# Interface edits in a minibinder against a bacterial cold-shock protein

The target is a bacterial cold-shock DNA-binding protein. Its site is a sheet of strands with exposed aromatic side chains, bordered by lysine-bearing loops.

Target sequence: MMQGKVKWFNNDKGYGFIEYDKLSDIFVHYSAIIKDGYKTLNEGAIVDFKLIETSKGLQAIDVVEQEMTTIK

Starting minibinder, 92 residues: MSEREELKELLEEIIEMLEELIEKFGGKEEYRTLINFFRNFMSNNLEEARDFLKKLKKKVERAKNSRDLDEIIDFIFEYIVYELFEEREELR

Backbone model:
Amino acid sequence: MMQGKVKWFNNDKGYGFIEYDKLSDIFVHYSAIIKDGYKTLNEGAIVDFKLIETSKGLQAIDVVEQEMTTIK
Amino acid sequence: MSEREELKELLEEIIEMLEELIEKFGGKEEYRTLINFFRNFMSNNLEEARDFLKKLKKKVERAKNSRDLDEIIDFIFEYIVYELFEEREELR
Repeated sequence: MMQGKVKWFNNDKGYGFIEYDKLSDIFVHYSAIIKDGYKTLNEGAIVDFKLIETSKGLQAIDVVEQEMTTIK
Repeated sequence: MSEREELKELLEEIIEMLEELIEKFGGKEEYRTLINFFRNFMSNNLEEARDFLKKLKKKVERAKNSRDLDEIIDFIFEYIVYELFEEREELR
């Protein structure tokens, strides 16, 4: 299980990138997000995810957004 | 000359043109992120990409404004999504 920060996520298109380190951006599709209801990510949010290696490259799956600061 | 080498040159030409469009039409930072990912993605899948790259090159050559650039970005994204998650009816 890896941890990263949402670099950006386009809610209308359902995709974005997670910043894993300063040299790597990891693709995330909304279908990989573990969340009830509409699957989106907040820009700048901290996420936990699994990094898998496929024949087409690295992908994020099982993406869970953390309640980083308990913003209420 | 191998087909792979031809497709690699085509990809690099397209990437260069896309970077110029971003500079010219004021692309967003997310466009650069997607283009960097696309370069690496296509390098792993080059032999299957001829028709897509030819279509993409036409779109890039004809782009005349920021709206055209946005359409090109969407075209690239949809291809990436399709290729990454082409688990269609077969996985049923």

All structures and outcomes here are model predictions, untested by experiment.

Residues belong to the binder unless labelled as the target's. At the start, binder helix 2 lies across target Lys7, Trp8 and Phe17, while helix 3 meets target Lys13, Tyr15, His29 and Gln59. Both helices reach target Phe27 and Lys56. Each variant is built on, and compared with, the best design so far.

## p.Phe77Leu

Phe77, in helix 3, rests against target Lys13, Tyr15 and Phe27. The p.Phe77Leu variant shows better predicted binding and is carried forward. Leucine keeps the same partners, while Glu30 newly reaches target Asn10 and Ile73 reaches target Lys13. The smaller hydrophobic side chain may let the helices settle more favorably.

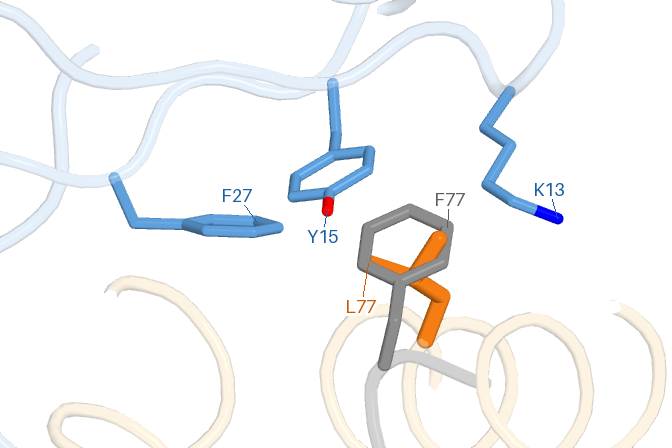
The p.Phe77Leu edit, with the old side chain gray, the new one orange, and target Lys13, Tyr15 and Phe27 blue. Dashes in these pictures mark polar contacts in a single prediction; only those that persist from model to model count as bonds in the text.

## p.Leu34Glu + p.Phe37Leu + p.Leu77His + p.Glu87Arg

Leu34, Phe37 and Leu77 together cover target Tyr15, Phe17 and Phe27, and Glu87 lies against target Thr54 and Lys56. With these edits in place, the binder is expected to bind far worse, and they are dropped. The model cannot place the variant reliably. Polar groups on the aromatic patch are a plausible cause, though no edit is isolated.

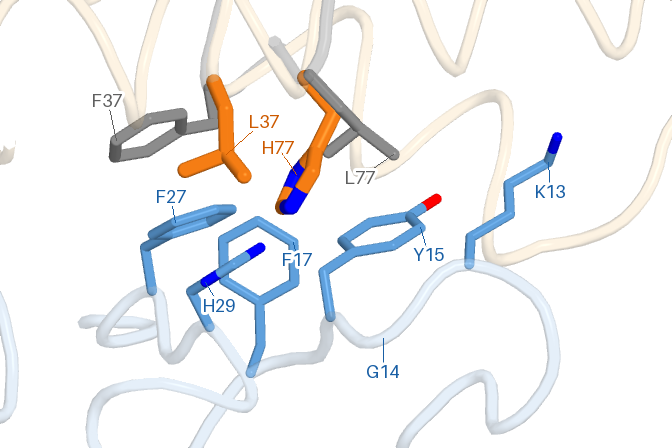
The p.Leu77His and p.Phe37Leu edits, overlaid on the earlier pose near target Tyr15, Phe17 and Phe27.

## p.Ile73Gln + p.Glu83Tyr

Here two helix 3 positions are examined: Ile73 touches target Lys13, and Glu83 forms a salt bridge with target Lys56. Predicted binding is essentially unaffected, and neither edit is kept. Gln73 adds a hydrogen bond to target Tyr15, while Tyr83 meets the lysine without pairing charges. Gain and loss may cancel.

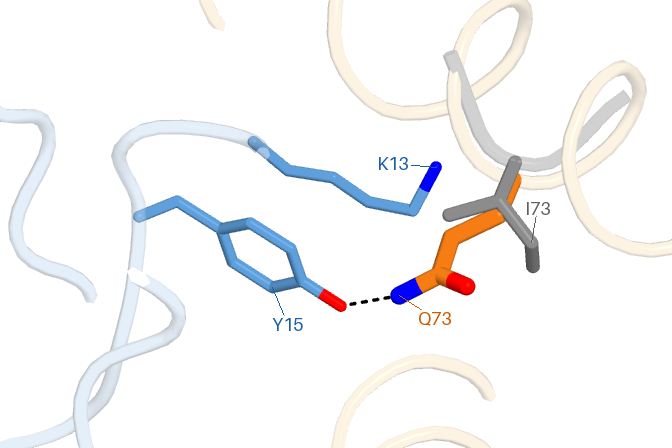
The p.Ile73Gln edit beside target Lys13 and Tyr15.

## p.Thr33Ile + p.Asn44Leu + p.Leu77Asn + p.Leu91Arg

Thr33 sits on target Trp8 and Phe17, and Leu77 on target Lys13, Tyr15 and Phe27. Asn44 and Leu91 only graze the site. These edits sharply reduce predicted binding and are discarded. No dependable arrangement emerges, but asparagine, like histidine before it, may be too polar for position 77.

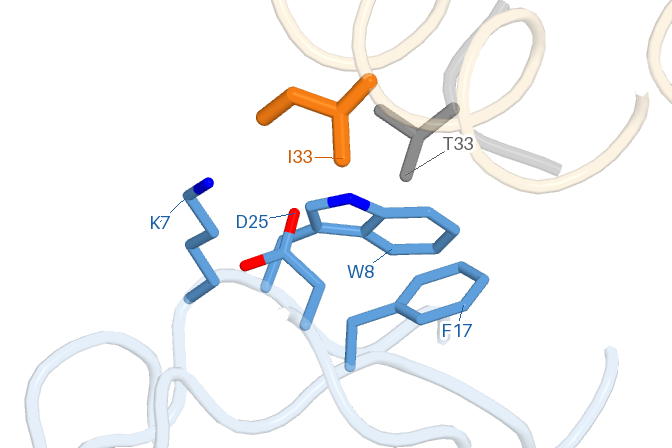
The p.Thr33Ile edit near target Lys7, Trp8, Phe17 and Asp25.

## p.Glu30Val + p.Asn45Asp + p.Ile80Val + p.Leu91Ala

Glu30, in helix 2, leans on target Trp8 and hydrogen-bonds to target Asn10. Asn45 touches target Lys56, Ile80 touches target Phe27, and Leu91 is peripheral. Per the model, the combination lowers affinity, so it is not retained. Asp45 gains a salt bridge to the lysine, but Val30 loses target Asn10, which may be the larger effect.

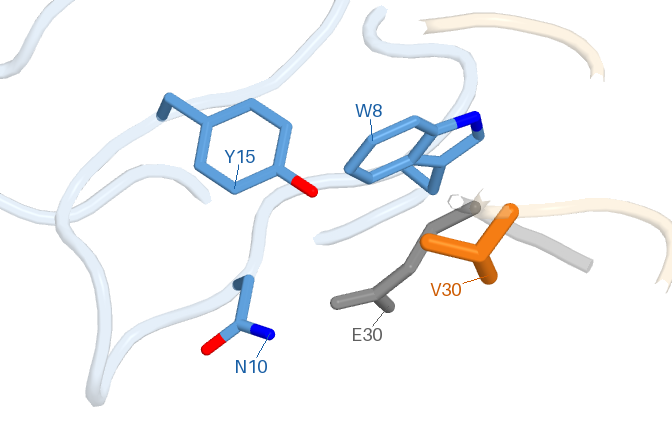
The p.Glu30Val edit near target Trp8, Asn10 and Tyr15.

## p.Thr33Asp + p.Phe41Met

In helix 2, Thr33 contacts target Trp8 and Phe17, and Phe41 contacts target Lys56. With both edits, the modelled binder holds the target far more firmly and becomes the best design so far.

Asp33 keeps the aromatic contacts and adds a salt bridge to target Lys7 and a hydrogen bond to target Trp8. These plausibly outweigh repulsion from nearby target Asp25. Met41 stays against target Lys56, and Asn44 gains a hydrogen bond to the backbone of target Ser55, so either edit may contribute.

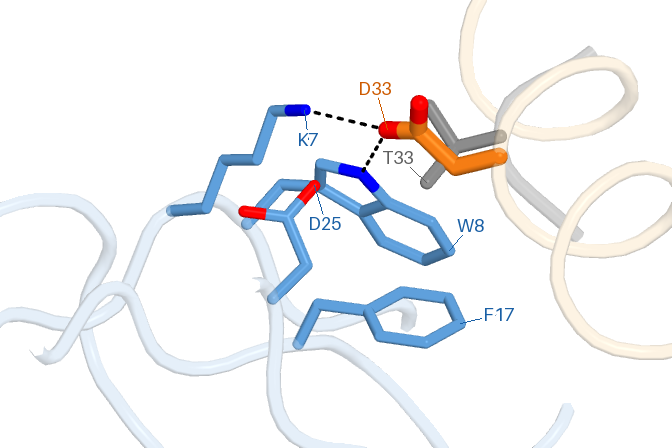
The p.Thr33Asp edit among target Lys7, Trp8, Phe17 and Asp25.

## p.Phe37Asn + p.Phe85Asn

Phe37, in helix 2, spans target Phe17, Phe27 and Gly57, whereas Phe85 has no lasting partner at this stage. The variant shows poorer predicted binding and is set aside. Asn37 retains only target Phe17, and Asn85 brushes target Ser31. The missing ring probably leaves the aromatic patch less well covered.

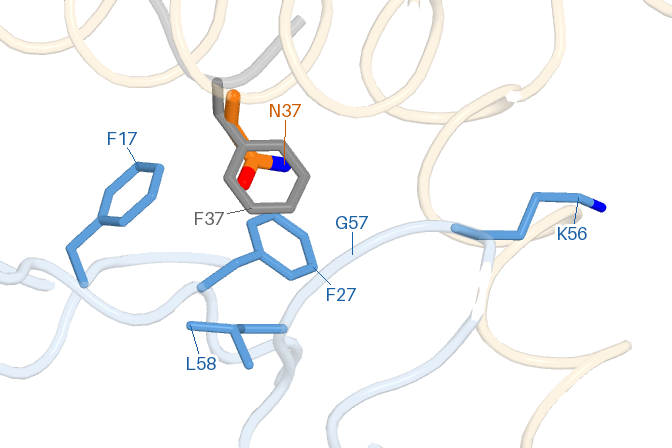
The p.Phe37Asn edit near target Phe17, Phe27 and Gly57.

## p.Glu30Met + p.Phe85Val

Glu30 touches target Trp8 and hydrogen-bonds to target Asn10, while Phe85 remains unengaged. With these edits in place, the binder is predicted to bind worse, and both are dropped. Val85 finds no partner. Met30 touches both target residues but lacks the hydrogen bond, suggesting that packing alone is insufficient here.

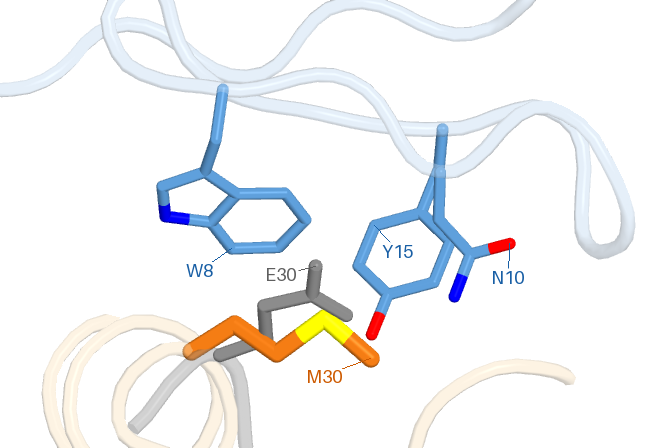
The p.Glu30Met edit beside target Trp8, Asn10 and Tyr15.

## p.Asp33Glu + p.Asn44Ser + p.Leu84Ile + p.Glu87Gln

Asp33 and Glu87 pair with target Lys7 and Lys56, respectively. Asn44 bonds to the backbone of target Ser55, and Leu84 lies against target Phe27, Lys56 and Gln59. Computed binding is diminished by the edits, and none is kept.

Glu33 preserves its polar bonds but leaves target Phe17. Ser44 loses its hydrogen bond, Gln87 its salt bridge, and Ile84 its backbone bond to target Gln59. Any of these losses could contribute.

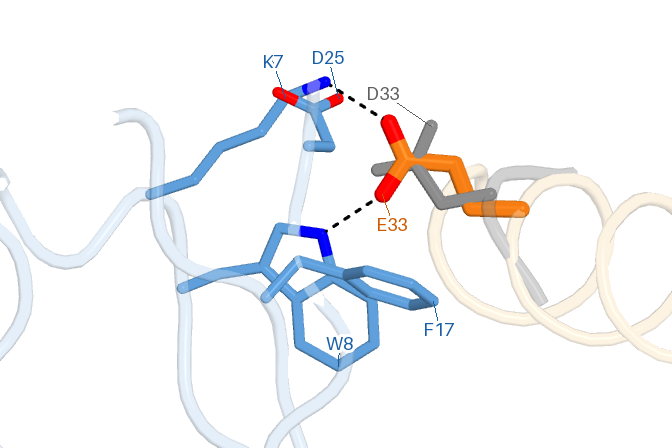
The p.Asp33Glu edit near target Lys7, Trp8, Phe17 and Asp25.

## p.Leu34Trp

Leu34, in helix 2, rests on target Tyr15. Changing it to tryptophan greatly reduces predicted binding, so leucine stays. Trp34 still touches the tyrosine, but Asn44 loses target Ser55 and Leu91 loses target Ile52. The bulky ring may shift the binder, although these contacts do not fully explain so large a drop.

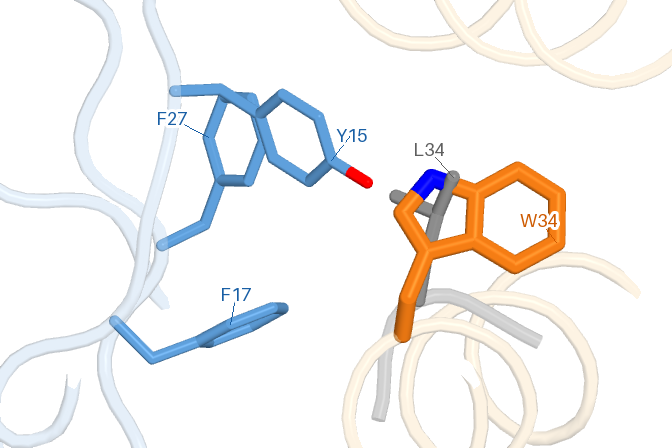
The p.Leu34Trp edit beside target Tyr15, Phe17 and Phe27.

## p.Phe37Tyr + p.Arg39Phe + p.Phe85Ala + p.Glu89Arg

Of these residues, only Phe37 consistently engages the site, at target Phe17, Phe27 and Gly57. Per the model, affinity hardly changes, and the edits are not adopted. Tyr37 keeps both aromatic partners and hydrogen-bonds to the backbone of target Leu58, while the other positions stay unengaged. Retaining the ring probably explains the tolerance.

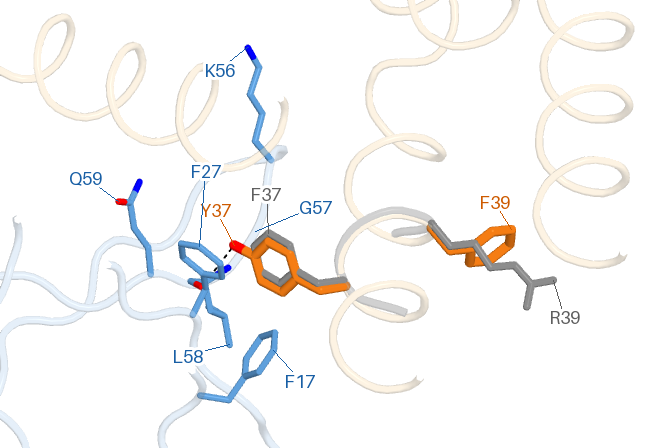
The p.Phe37Tyr and p.Arg39Phe edits, with target Phe17, Phe27 and Leu58.

## p.Phe37Tyr + p.Glu87Ala

Phe37 covers target Phe17 and Phe27, and Glu87 forms a salt bridge with target Lys56. With this pair, the modelled binder holds the target about as firmly, leaving the best design so far unchanged. Tyr37 again bonds to target Leu58. Ala87 cannot pair with the lysine, but Glu48 now does, possibly compensating.

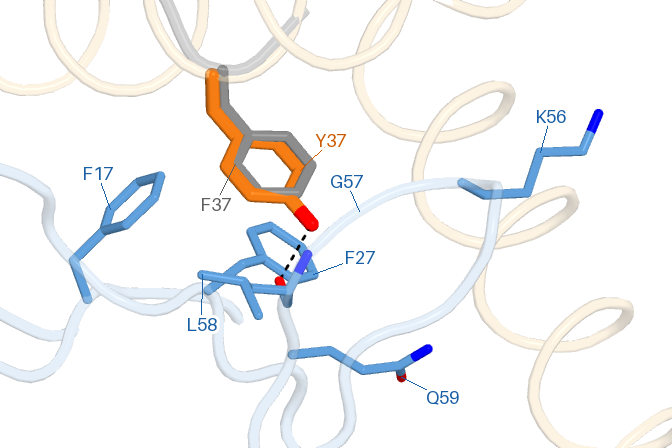
The p.Phe37Tyr edit near target Phe17, Phe27 and Leu58.

## p.Glu29Arg + p.Glu83Met + p.Glu86Lys + p.Glu87Ala

Glu29 has no stable partner. In helix 3, Glu83 and Glu87 form salt bridges with target Lys56, which Glu86 only grazes. The variant shows better predicted binding and is carried forward.

Arg29 reaches from helix 2 to touch target Trp8 and pair with target Glu43. Lys86 makes no lasting contact. Met83 and Ala87 still lie against target Lys56, which now takes a salt bridge from Glu48 and a hydrogen bond from Asn45. The gain may reflect a new charge pair at one edge while the lysine stays satisfied at the other.

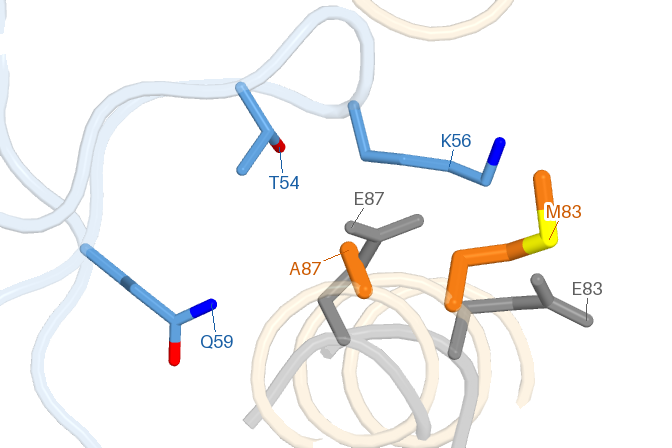
The p.Glu87Ala and p.Glu83Met edits near target Thr54, Lys56 and Gln59.

## p.Glu89Ala + p.Arg92Gln

Neither Glu89, late in helix 3, nor the terminal Arg92 steadily touches the target. With these edits in place, the binder is expected to bind better, and both are kept. The new side chains also stay clear, but Arg88 now rests against target Gln59. The effect is presumably indirect, and the contacts leave its cause uncertain.

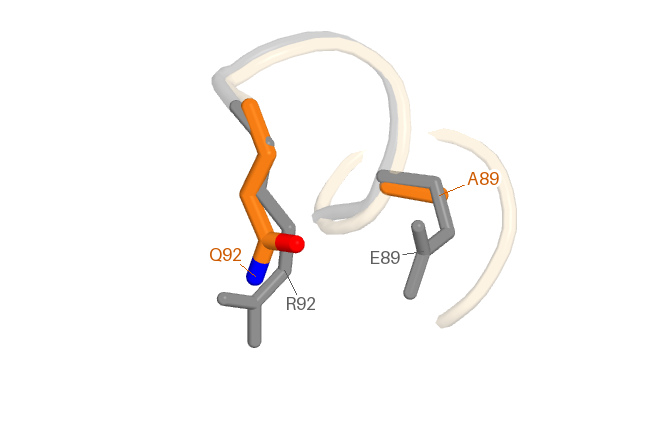
The p.Glu89Ala and p.Arg92Gln edits, with no target residue near enough to draw.

## p.Lys8Leu + p.Asn36Arg

Here Lys8 in helix 1 and Asn36 in helix 2 are examined, both without regular target contacts. Predicted binding is largely unaffected, and the edits are left out. Leu8 remains off the interface. Arg36 brings a positive charge near target Lys7, apparently at little cost.

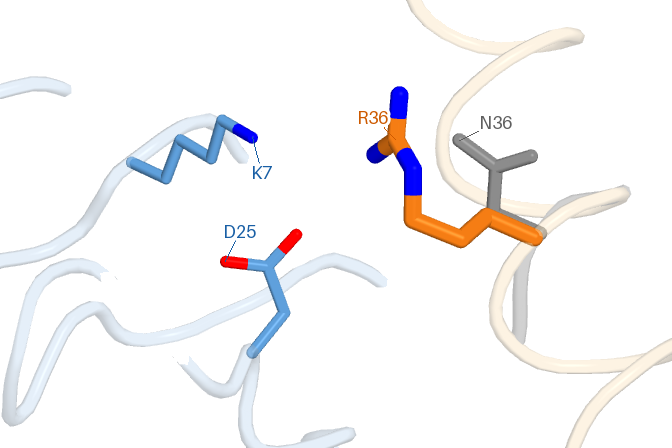
The p.Asn36Arg edit near target Lys7 and Asp25.

## p.Glu30Ala

Glu30 lies against target Trp8 and Asn10, hydrogen-bonding to the latter. Trimming it to alanine reduces predicted binding, so glutamate stays. Ala30 keeps the tryptophan contact but loses the asparagine. This single edit supports the inference from the valine and methionine variants that the hydrogen bond matters.

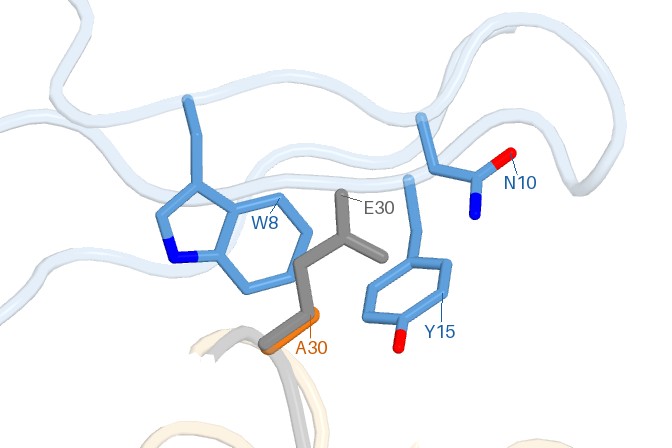
The p.Glu30Ala edit beside target Trp8, Asn10 and Tyr15.

## p.Asp33Glu + p.Phe37Glu

Asp33 engages target Lys7, Trp8 and Phe17, and Phe37 covers target Phe17, Phe27 and Gly57. Per the model, the pair lowers affinity, and it is discarded. Glu33 again keeps its polar bonds but loses target Phe17, while Glu37 only skims the rings. Poorer coverage of the aromatic patch is the likely reason.

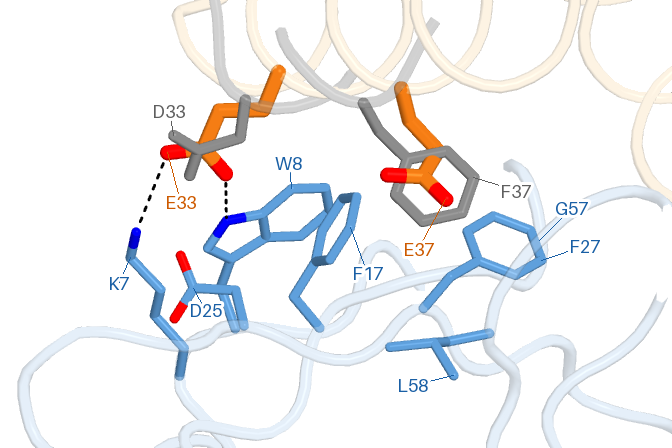
The p.Asp33Glu and p.Phe37Glu edits near target Lys7, Trp8, Phe17 and Phe27.

## The final design and the target's preferences

The best design overall carries p.Glu29Arg + p.Thr33Asp + p.Phe41Met + p.Phe77Leu + p.Glu83Met + p.Glu86Lys + p.Glu87Ala + p.Glu89Ala + p.Arg92Gln. It is predicted to bind far better than the start, with a confidently modelled interface.

Final sequence: MSEREELKELLEEIIEMLEELIEKFGGKREYRDLINFFRNMMSNNLEEARDFLKKLKKKVERAKNSRDLDEIIDFILEYIVYMLFKARAELQ

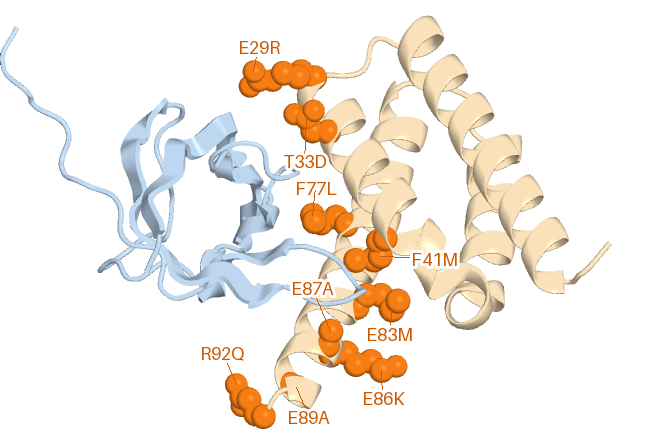
The final complex, with the target pale blue, the binder pale orange, and side chains that differ from the start as orange spheres.

The predictions favor a well-fitted hydrophobic center over target Tyr15, Phe17 and Phe27. This means an aromatic ring at binder position 37, either phenylalanine or tyrosine, and leucine at 34 and 77, supported by Ile80, Val81 and Leu84.

Around that center, they favor matched polar partners: Asp33 for target Lys7 and Trp8, Glu30 for target Asn10, and Arg29 for target Glu43. Asp74 pairs with target Lys13. Acids at binder positions 83 and 87 appear dispensable when Asn45 and Glu48 engage target Lys56.

Single edits argue against tryptophan at binder position 34 and against removing the hydrogen-bonding group at 30. Less directly, predictions for combined edits discourage lengthening Asp33, replacing the ring at 37 with a non-aromatic side chain, and making position 77 polar.